Biochemist: The target is a chromo domain-containing protein from the Fusarium sambucinum species complex: MANRNHTAYFYEPGQGPRPYMPFAGSNDSDVEIISHCINRTDCTVEMWVTWCNGSQTMLCSEYDVQTVKPNKVYEYWRNLGGRFSTTGLSMYHVFDIIDECRSKYHVRWTGYDEDEATWESKVKIKRICPRAVLDWRYCKRETVSTLTNVV

The starting nanobody, numbered sequentially along its chain, is: QVQLVESGGSLVQPGGSLRLSCAASGRTINSLWMGWFRQAPGKEREFVAAIVPGSDHANYADSAKGRFTLSRDNTKNTVYLQMNSLKPDDTAVYYCAASELNYLPTYPEDYAYWGQGTQVTVSS

The predicted pose of the binder on its target:
Amino acid sequence: MANRNHTAYFYEPGQGPRPYMPFAGSNDSDVEIISHCINRTDCTVEMWVTWCNGSQTMLCSEYDVQTVKPNKVYEYWRNLGGRFSTTGLSMYHVFDIIDECRSKYHVRWTGYDEDEATWESKVKIKRICPRAVLDWRYCKRETVSTLTNVV
Amino acid sequence: QVQLVESGGSLVQPGGSLRLSCAASGRTINSLWMGWFRQAPGKEREFVAAIVPGSDHANYADSAKGRFTLSRDNTKNTVYLQMNSLKPDDTAVYYCAASELNYLPTYPEDYAYWGQGTQVTVSS
Repeated sequence: MANRNHTAYFYEPGQGPRPYMPFAGSNDSDVEIISHCINRTDCTVEMWVTWCNGSQTMLCSEYDVQTVKPNKVYEYWRNLGGRFSTTGLSMYHVFDIIDECRSKYHVRWTGYDEDEATWESKVKIKRICPRAVLDWRYCKRETVSTLTNVV
Repeated sequence: QVQLVESGGSLVQPGGSLRLSCAASGRTINSLWMGWFRQAPGKEREFVAAIVPGSDHANYADSAKGRFTLSRDNTKNTVYLQMNSLKPDDTAVYYCAASELNYLPTYPEDYAYWGQGTQVTVSS
């Protein structure tokens, strides 16, 4: 179990549609993260992404890049020696919920893979990231519906 | 809020080399797209190259690929365009420009800050 020193979680209000990311459909080998910018006010990261053999380039939030090219995000930080050692950011943002038990959600953090996910109180996650809870409940509802229809 | 001053334009022979410099003030160039355009008489201003904020990665127009190299020196707040294998068709006024866009800016209207230009002439 990864034990990180969490000082605070930042709830991201005003969640709207994610921006169009043309590189989402590109082969992983054609997509590269080449640099990043740190916003120290909200402890978020934006990433410069290239595709089409390096001929196309855009700035995209780390969260959004992780939704379409998660392994590129993990590899980028690994190649720099780790996200914390590179950025100094100790406030973590919820990426998604990957499992649950009675009183806790298994939470994946933005910039970190599933191996570093942590079990967090449901009360806490419902307060700081209700979007992730809603997405998780929808995902479970669709899974049950699909299984019922097949059977 | 960004001032750009180009230098290094000169008369050179075909096949020669030349390095252009663009010194910036007002903001660090590491947070900006830094680019070069060129304009020959009677033609529209044409994209040459741009370097990605925070990176050594640069994008080049087809006419510049393999011959020109764009680099930055953050300690001097300056970008350089190294031009090799120069041809008469490279004759133009070269402009340094800076942009804050969140995607590759290849059009003149994408750039908010411009230098005065430096003349490069390639003649036999």

Structural biologist: Every structure and change in binding here is predicted, not measured.

Biochemist: What does Asn102Asp do in the nanobody's CDR3?

Structural biologist: Predicted binding is essentially unchanged, so asparagine stays. Both residues pack against target Leu59 and make a backbone-to-backbone hydrogen bond with it. The negative charge adds no contact.

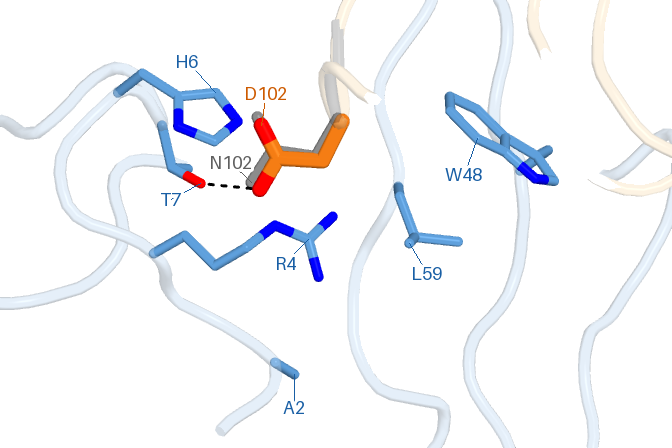
Asn102Asp near target Trp48 and Leu59, with the old side chain gray, the new one orange and target residues blue. Here and below, any dashes link polar atoms that lie close in one sampled model; the discussion ignores those that don't recur across predictions.

Biochemist: And Gly54Tyr, in CDR2?

Structural biologist: That mutant is a better predicted binder and becomes the parent sequence. Glycine only grazes target Ser35, whereas tyrosine packs against target Cys37. The added surface apparently outweighs losses at binder His57, which gives up its packing on target Thr50 and its hydrogen bond to the backbone of target Gly54.

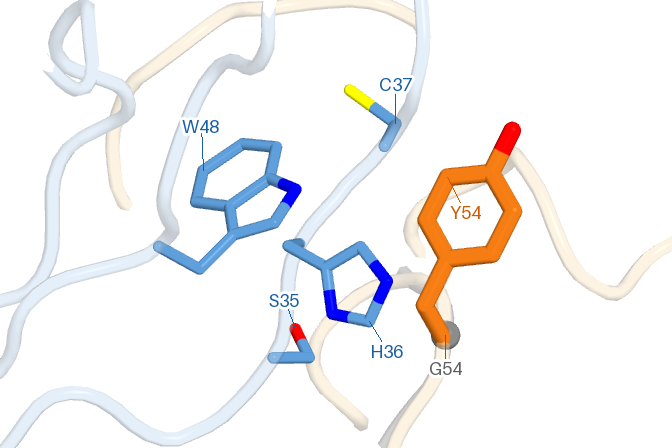
Gly54Tyr with target Ser35, His36, Cys37 and Trp48.

Biochemist: What about Val52Met in the same loop?

Structural biologist: It is predicted to bind far more weakly. Valine nestles against target Ile34, Trp48 and Thr57, while the mutant has no reliable docking arrangement. Methionine may be too long for that space.

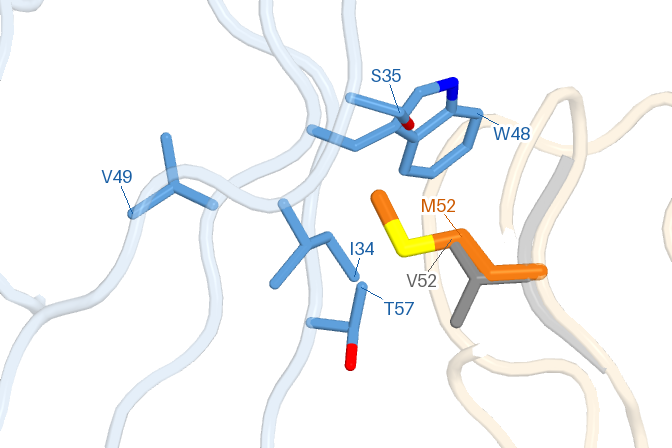
Val52Met laid onto the earlier pose, with target Ile34, Trp48 and Thr57.

Biochemist: How does Val52Leu compare?

Structural biologist: It too is a much poorer predicted binder that cannot be placed with confidence, so valine stays. Leucine is hydrophobic but longer and branched farther out, suggesting that fit matters more than greasiness here.

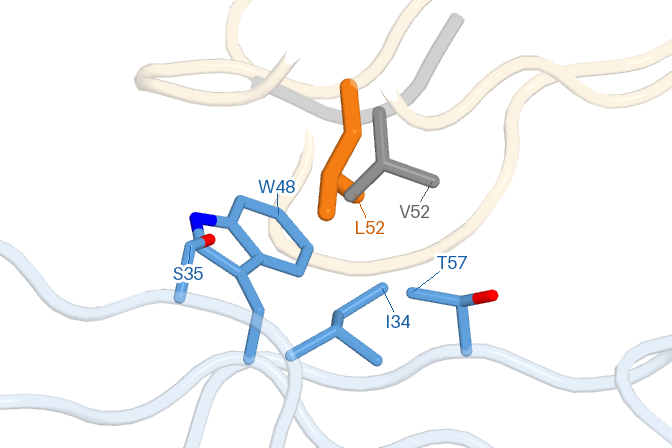
Val52Leu beside target Ile34, Trp48 and Thr57.

Biochemist: Back in CDR3, what comes of Asn102Arg?

Structural biologist: The mutant is predicted to bind more tightly, and the edit is carried forward. Arginine preserves both contacts with target Leu59 and adds a salt bridge to target Glu46. Its reach and positive charge probably explain the gain.

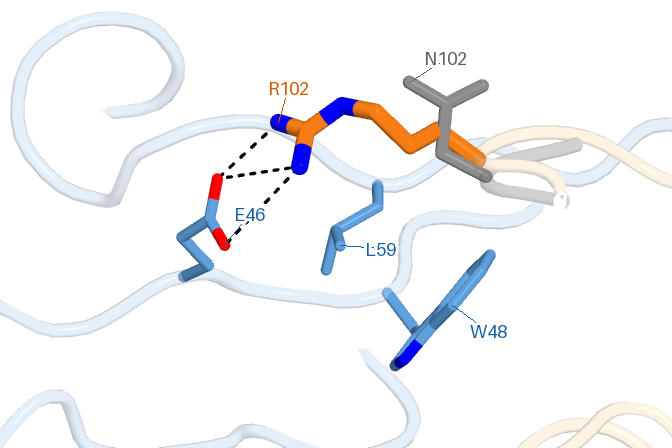
Asn102Arg with target Glu46, Trp48 and Leu59.

Biochemist: Then Arg102Leu?

Structural biologist: Predicted binding is much weaker, so arginine remains. Leucine keeps the backbone bond and packing with target Leu59 but cannot pair with target Glu46, which points to the salt bridge's value.

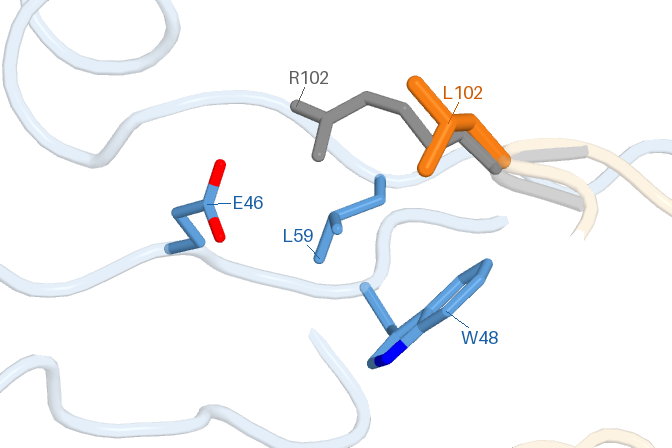
Arg102Leu near target Glu46, Trp48 and Leu59.

Biochemist: What happens with Asn59Thr in the binder's CDR2?

Structural biologist: It is predicted to bind about as well as the parent sequence, which stands. Asparagine hydrogen-bonds to the backbone of target Gly54, and threonine merely brushes that residue, so the bond seems dispensable.

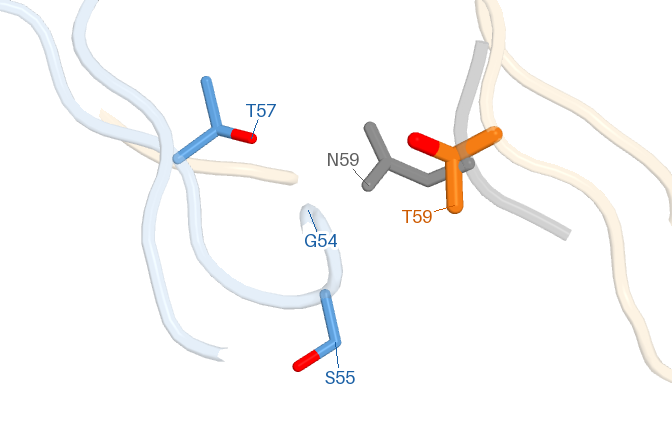
Asn59Thr with target Gly54, Ser55 and Thr57.

Biochemist: And Asn59Asp?

Structural biologist: This is a poorer predicted binder and is dropped. Aspartate trades the bond to target Gly54 for one to target Thr57. Since threonine loses the original bond harmlessly, the likelier cost is the charge, perhaps through shedding its surrounding water.

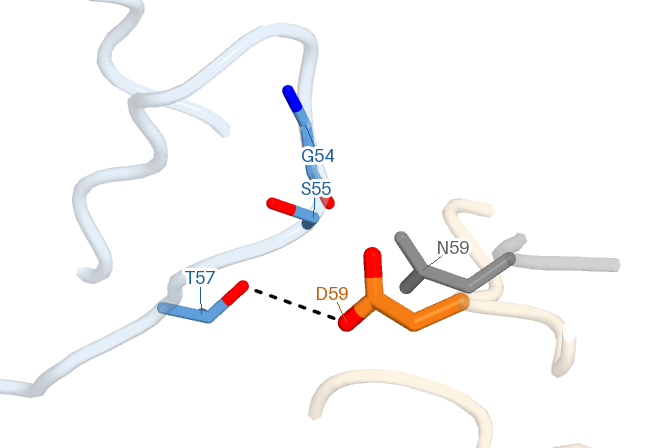
Asn59Asp beside target Gly54, Ser55 and Thr57.

Biochemist: How do Val52Glu and Arg102Val fare together?

Structural biologist: The pair is predicted to bind far more weakly, and neither edit is kept. No dependable complex emerges. One edit puts a charge where valine meets target Ile34 and Trp48, and the other removes the partner of target Glu46. Either could be responsible.

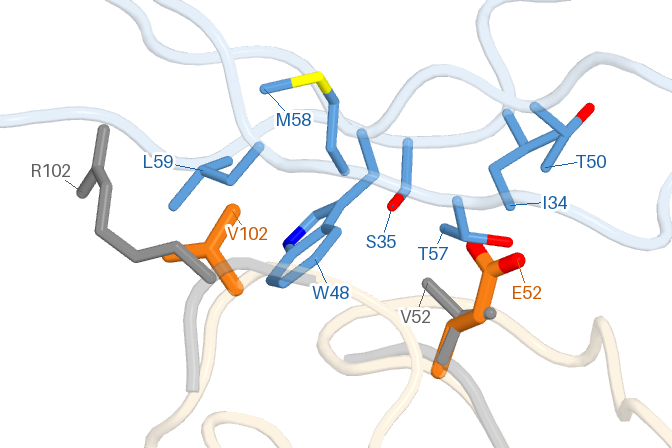
Val52Glu and Arg102Val laid onto the earlier pose, with target Ile34, Trp48, Thr57 and Leu59.

Biochemist: What about Val52Thr with His57Phe, both in CDR2?

Structural biologist: Together they give a better predicted binder, the new parent sequence. Threonine, shaped much like valine, still packs against target Ile34 and Trp48, though no longer Thr57. Phenylalanine lies against target Ile34 and Thr50 and extends the packing to target Gly54. A nonpolar ring plausibly suits that patch, but this mutant cannot separate the two edits.

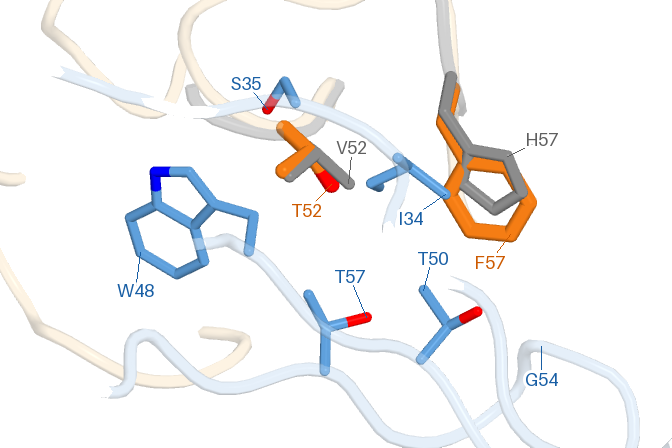
Val52Thr and His57Phe with target Ile34, Trp48, Thr50 and Gly54.

Biochemist: What does Ser55Tyr do in that loop?

Structural biologist: It makes a far poorer predicted binder and is set aside. Serine only skims target Ile34 and Ser35, and with tyrosine the binding arrangement becomes uncertain. There may be no room for a ring.

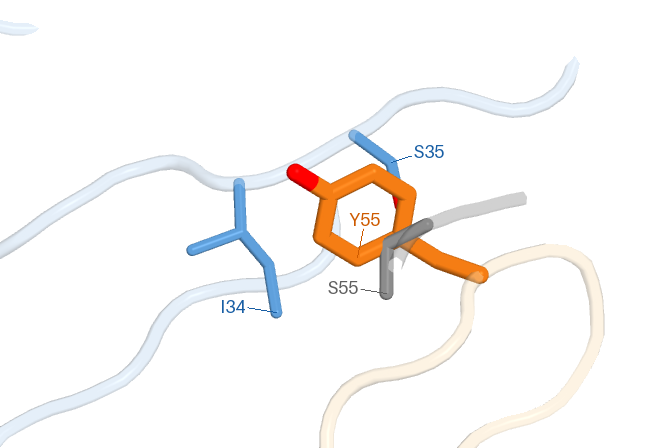
Ser55Tyr near target Ile34 and Ser35.

Biochemist: And the binder edits Phe57His plus Arg102Ile?

Structural biologist: That mutant is predicted to bind more weakly, so the parent sequence holds. Histidine packs only on target Ile34, losing Thr50 and Gly54. Isoleucine retains the contacts with target Leu59 but lacks the salt bridge. Both losses may contribute.

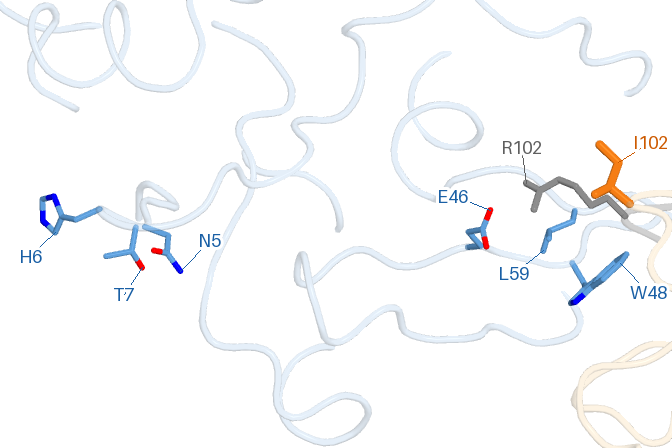
Arg102Ile with target Glu46, Trp48 and Leu59.

Biochemist: What about Arg102Tyr alone?

Structural biologist: Much weaker binding is predicted, and arginine stays. Tyrosine also maintains the backbone bond and packing with target Leu59, yet its bulk and hydroxyl apparently cannot replace a positive charge beside target Glu46.

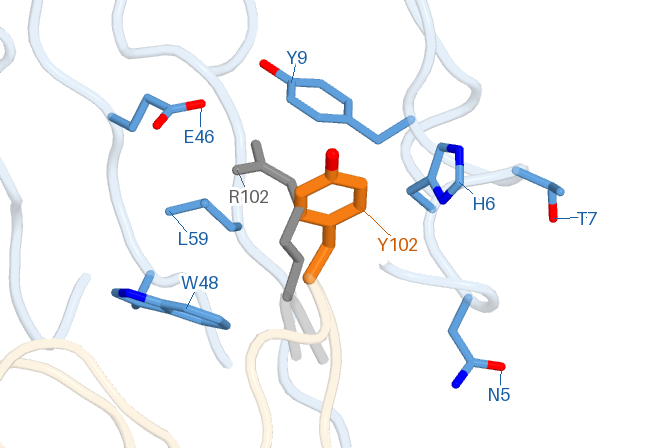
Arg102Tyr beside target Glu46, Trp48 and Leu59.

Biochemist: How about Ser55Glu in CDR2 with Leu101Arg in CDR3?

Structural biologist: The result is a much poorer predicted binder, and both edits are discarded. The original serine lightly touches target Ile34 and Ser35, and the leucine grazes target Trp48. Both replacements are longer and charged, but without a trustworthy model of the complex, neither can be singled out.

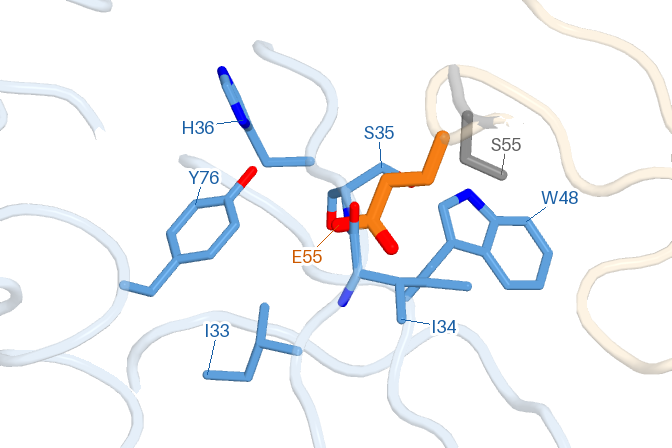
Ser55Glu laid onto the earlier pose, with target Ile34, Ser35, His36 and Trp48.

Biochemist: And Ser55Gly in the binder?

Structural biologist: It is predicted to bind more weakly, so serine remains. Glycine makes no consistent target contact, and the nanobody docks differently. Serine's faint contacts hardly explain this, though glycine might loosen the loop.

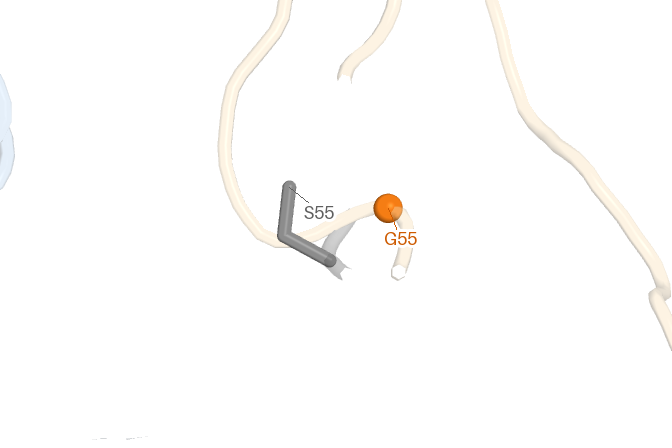
Ser55Gly, with the old binder laid onto the new pose.

Biochemist: What does Pro53Trp do in CDR2?

Structural biologist: The mutant is predicted to bind far more weakly and is not kept. Proline packs against target Trp48 while its backbone hydrogen-bonds to target Ser35, but tryptophan holds no lasting contact. The nanobody shifts, separating its Thr52 from target Ile34, its Tyr54 from target Cys37 and its Phe57 from target Gly54. New packing, of binder Ser55 on target Trp48 and binder Phe57 on target Ser55 and Gln56, apparently fails to compensate. Compact, rigid proline probably helps position the loop.

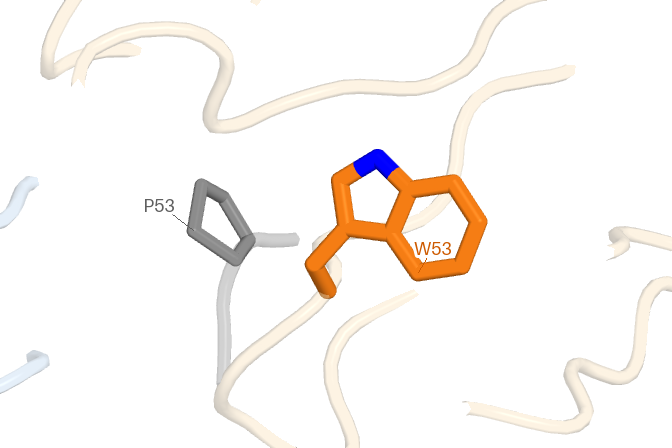
Pro53Trp, with the old binder laid onto the new pose.

Biochemist: Which design comes out best overall?

Structural biologist: The one carrying Val52Thr, Gly54Tyr, His57Phe and Asn102Arg. It is a far better predicted binder than the starting nanobody, with a confidently modelled interface: QVQLVESGGSLVQPGGSLRLSCAASGRTINSLWMGWFRQAPGKEREFVAAITPYSDFANYADSAKGRFTLSRDNTKNTVYLQMNSLKPDDTAVYYCAASELRYLPTYPEDYAYWGQGTQVTVSS

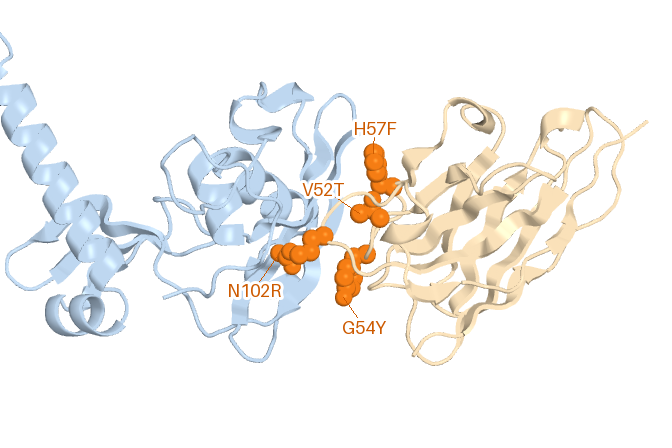
The whole final complex, with the target pale blue, the binder pale orange and side chains that differ from the start as orange spheres.

Biochemist: So what does this target want from a binder?

Structural biologist: The predictions favor close packing on its strands, around Ile34 and Trp48. In CDR2, that means a small, beta-branched residue at 52, proline at 53, tyrosine at 54 reaching target Cys37, and serine at 55. Phenylalanine at 57 is favored in combination with threonine at 52, and neutral asparagine or threonine suits 59.

In CDR3, they favor arginine at 102, pairing with target Glu46 while its backbone bonds to target Leu59. Three binder residues, never varied here, complete the modelled interface: Trp33 in CDR1 packs against target Trp48 and Thr57, Tyr103 rests on target Met58, and Leu104 makes a backbone hydrogen bond with target Thr57.

The predictions argue against longer side chains at binder position 52, tryptophan at 53, tyrosine or glycine at 55, aspartate at 59, and trading Arg102 for a hydrophobic or aromatic residue.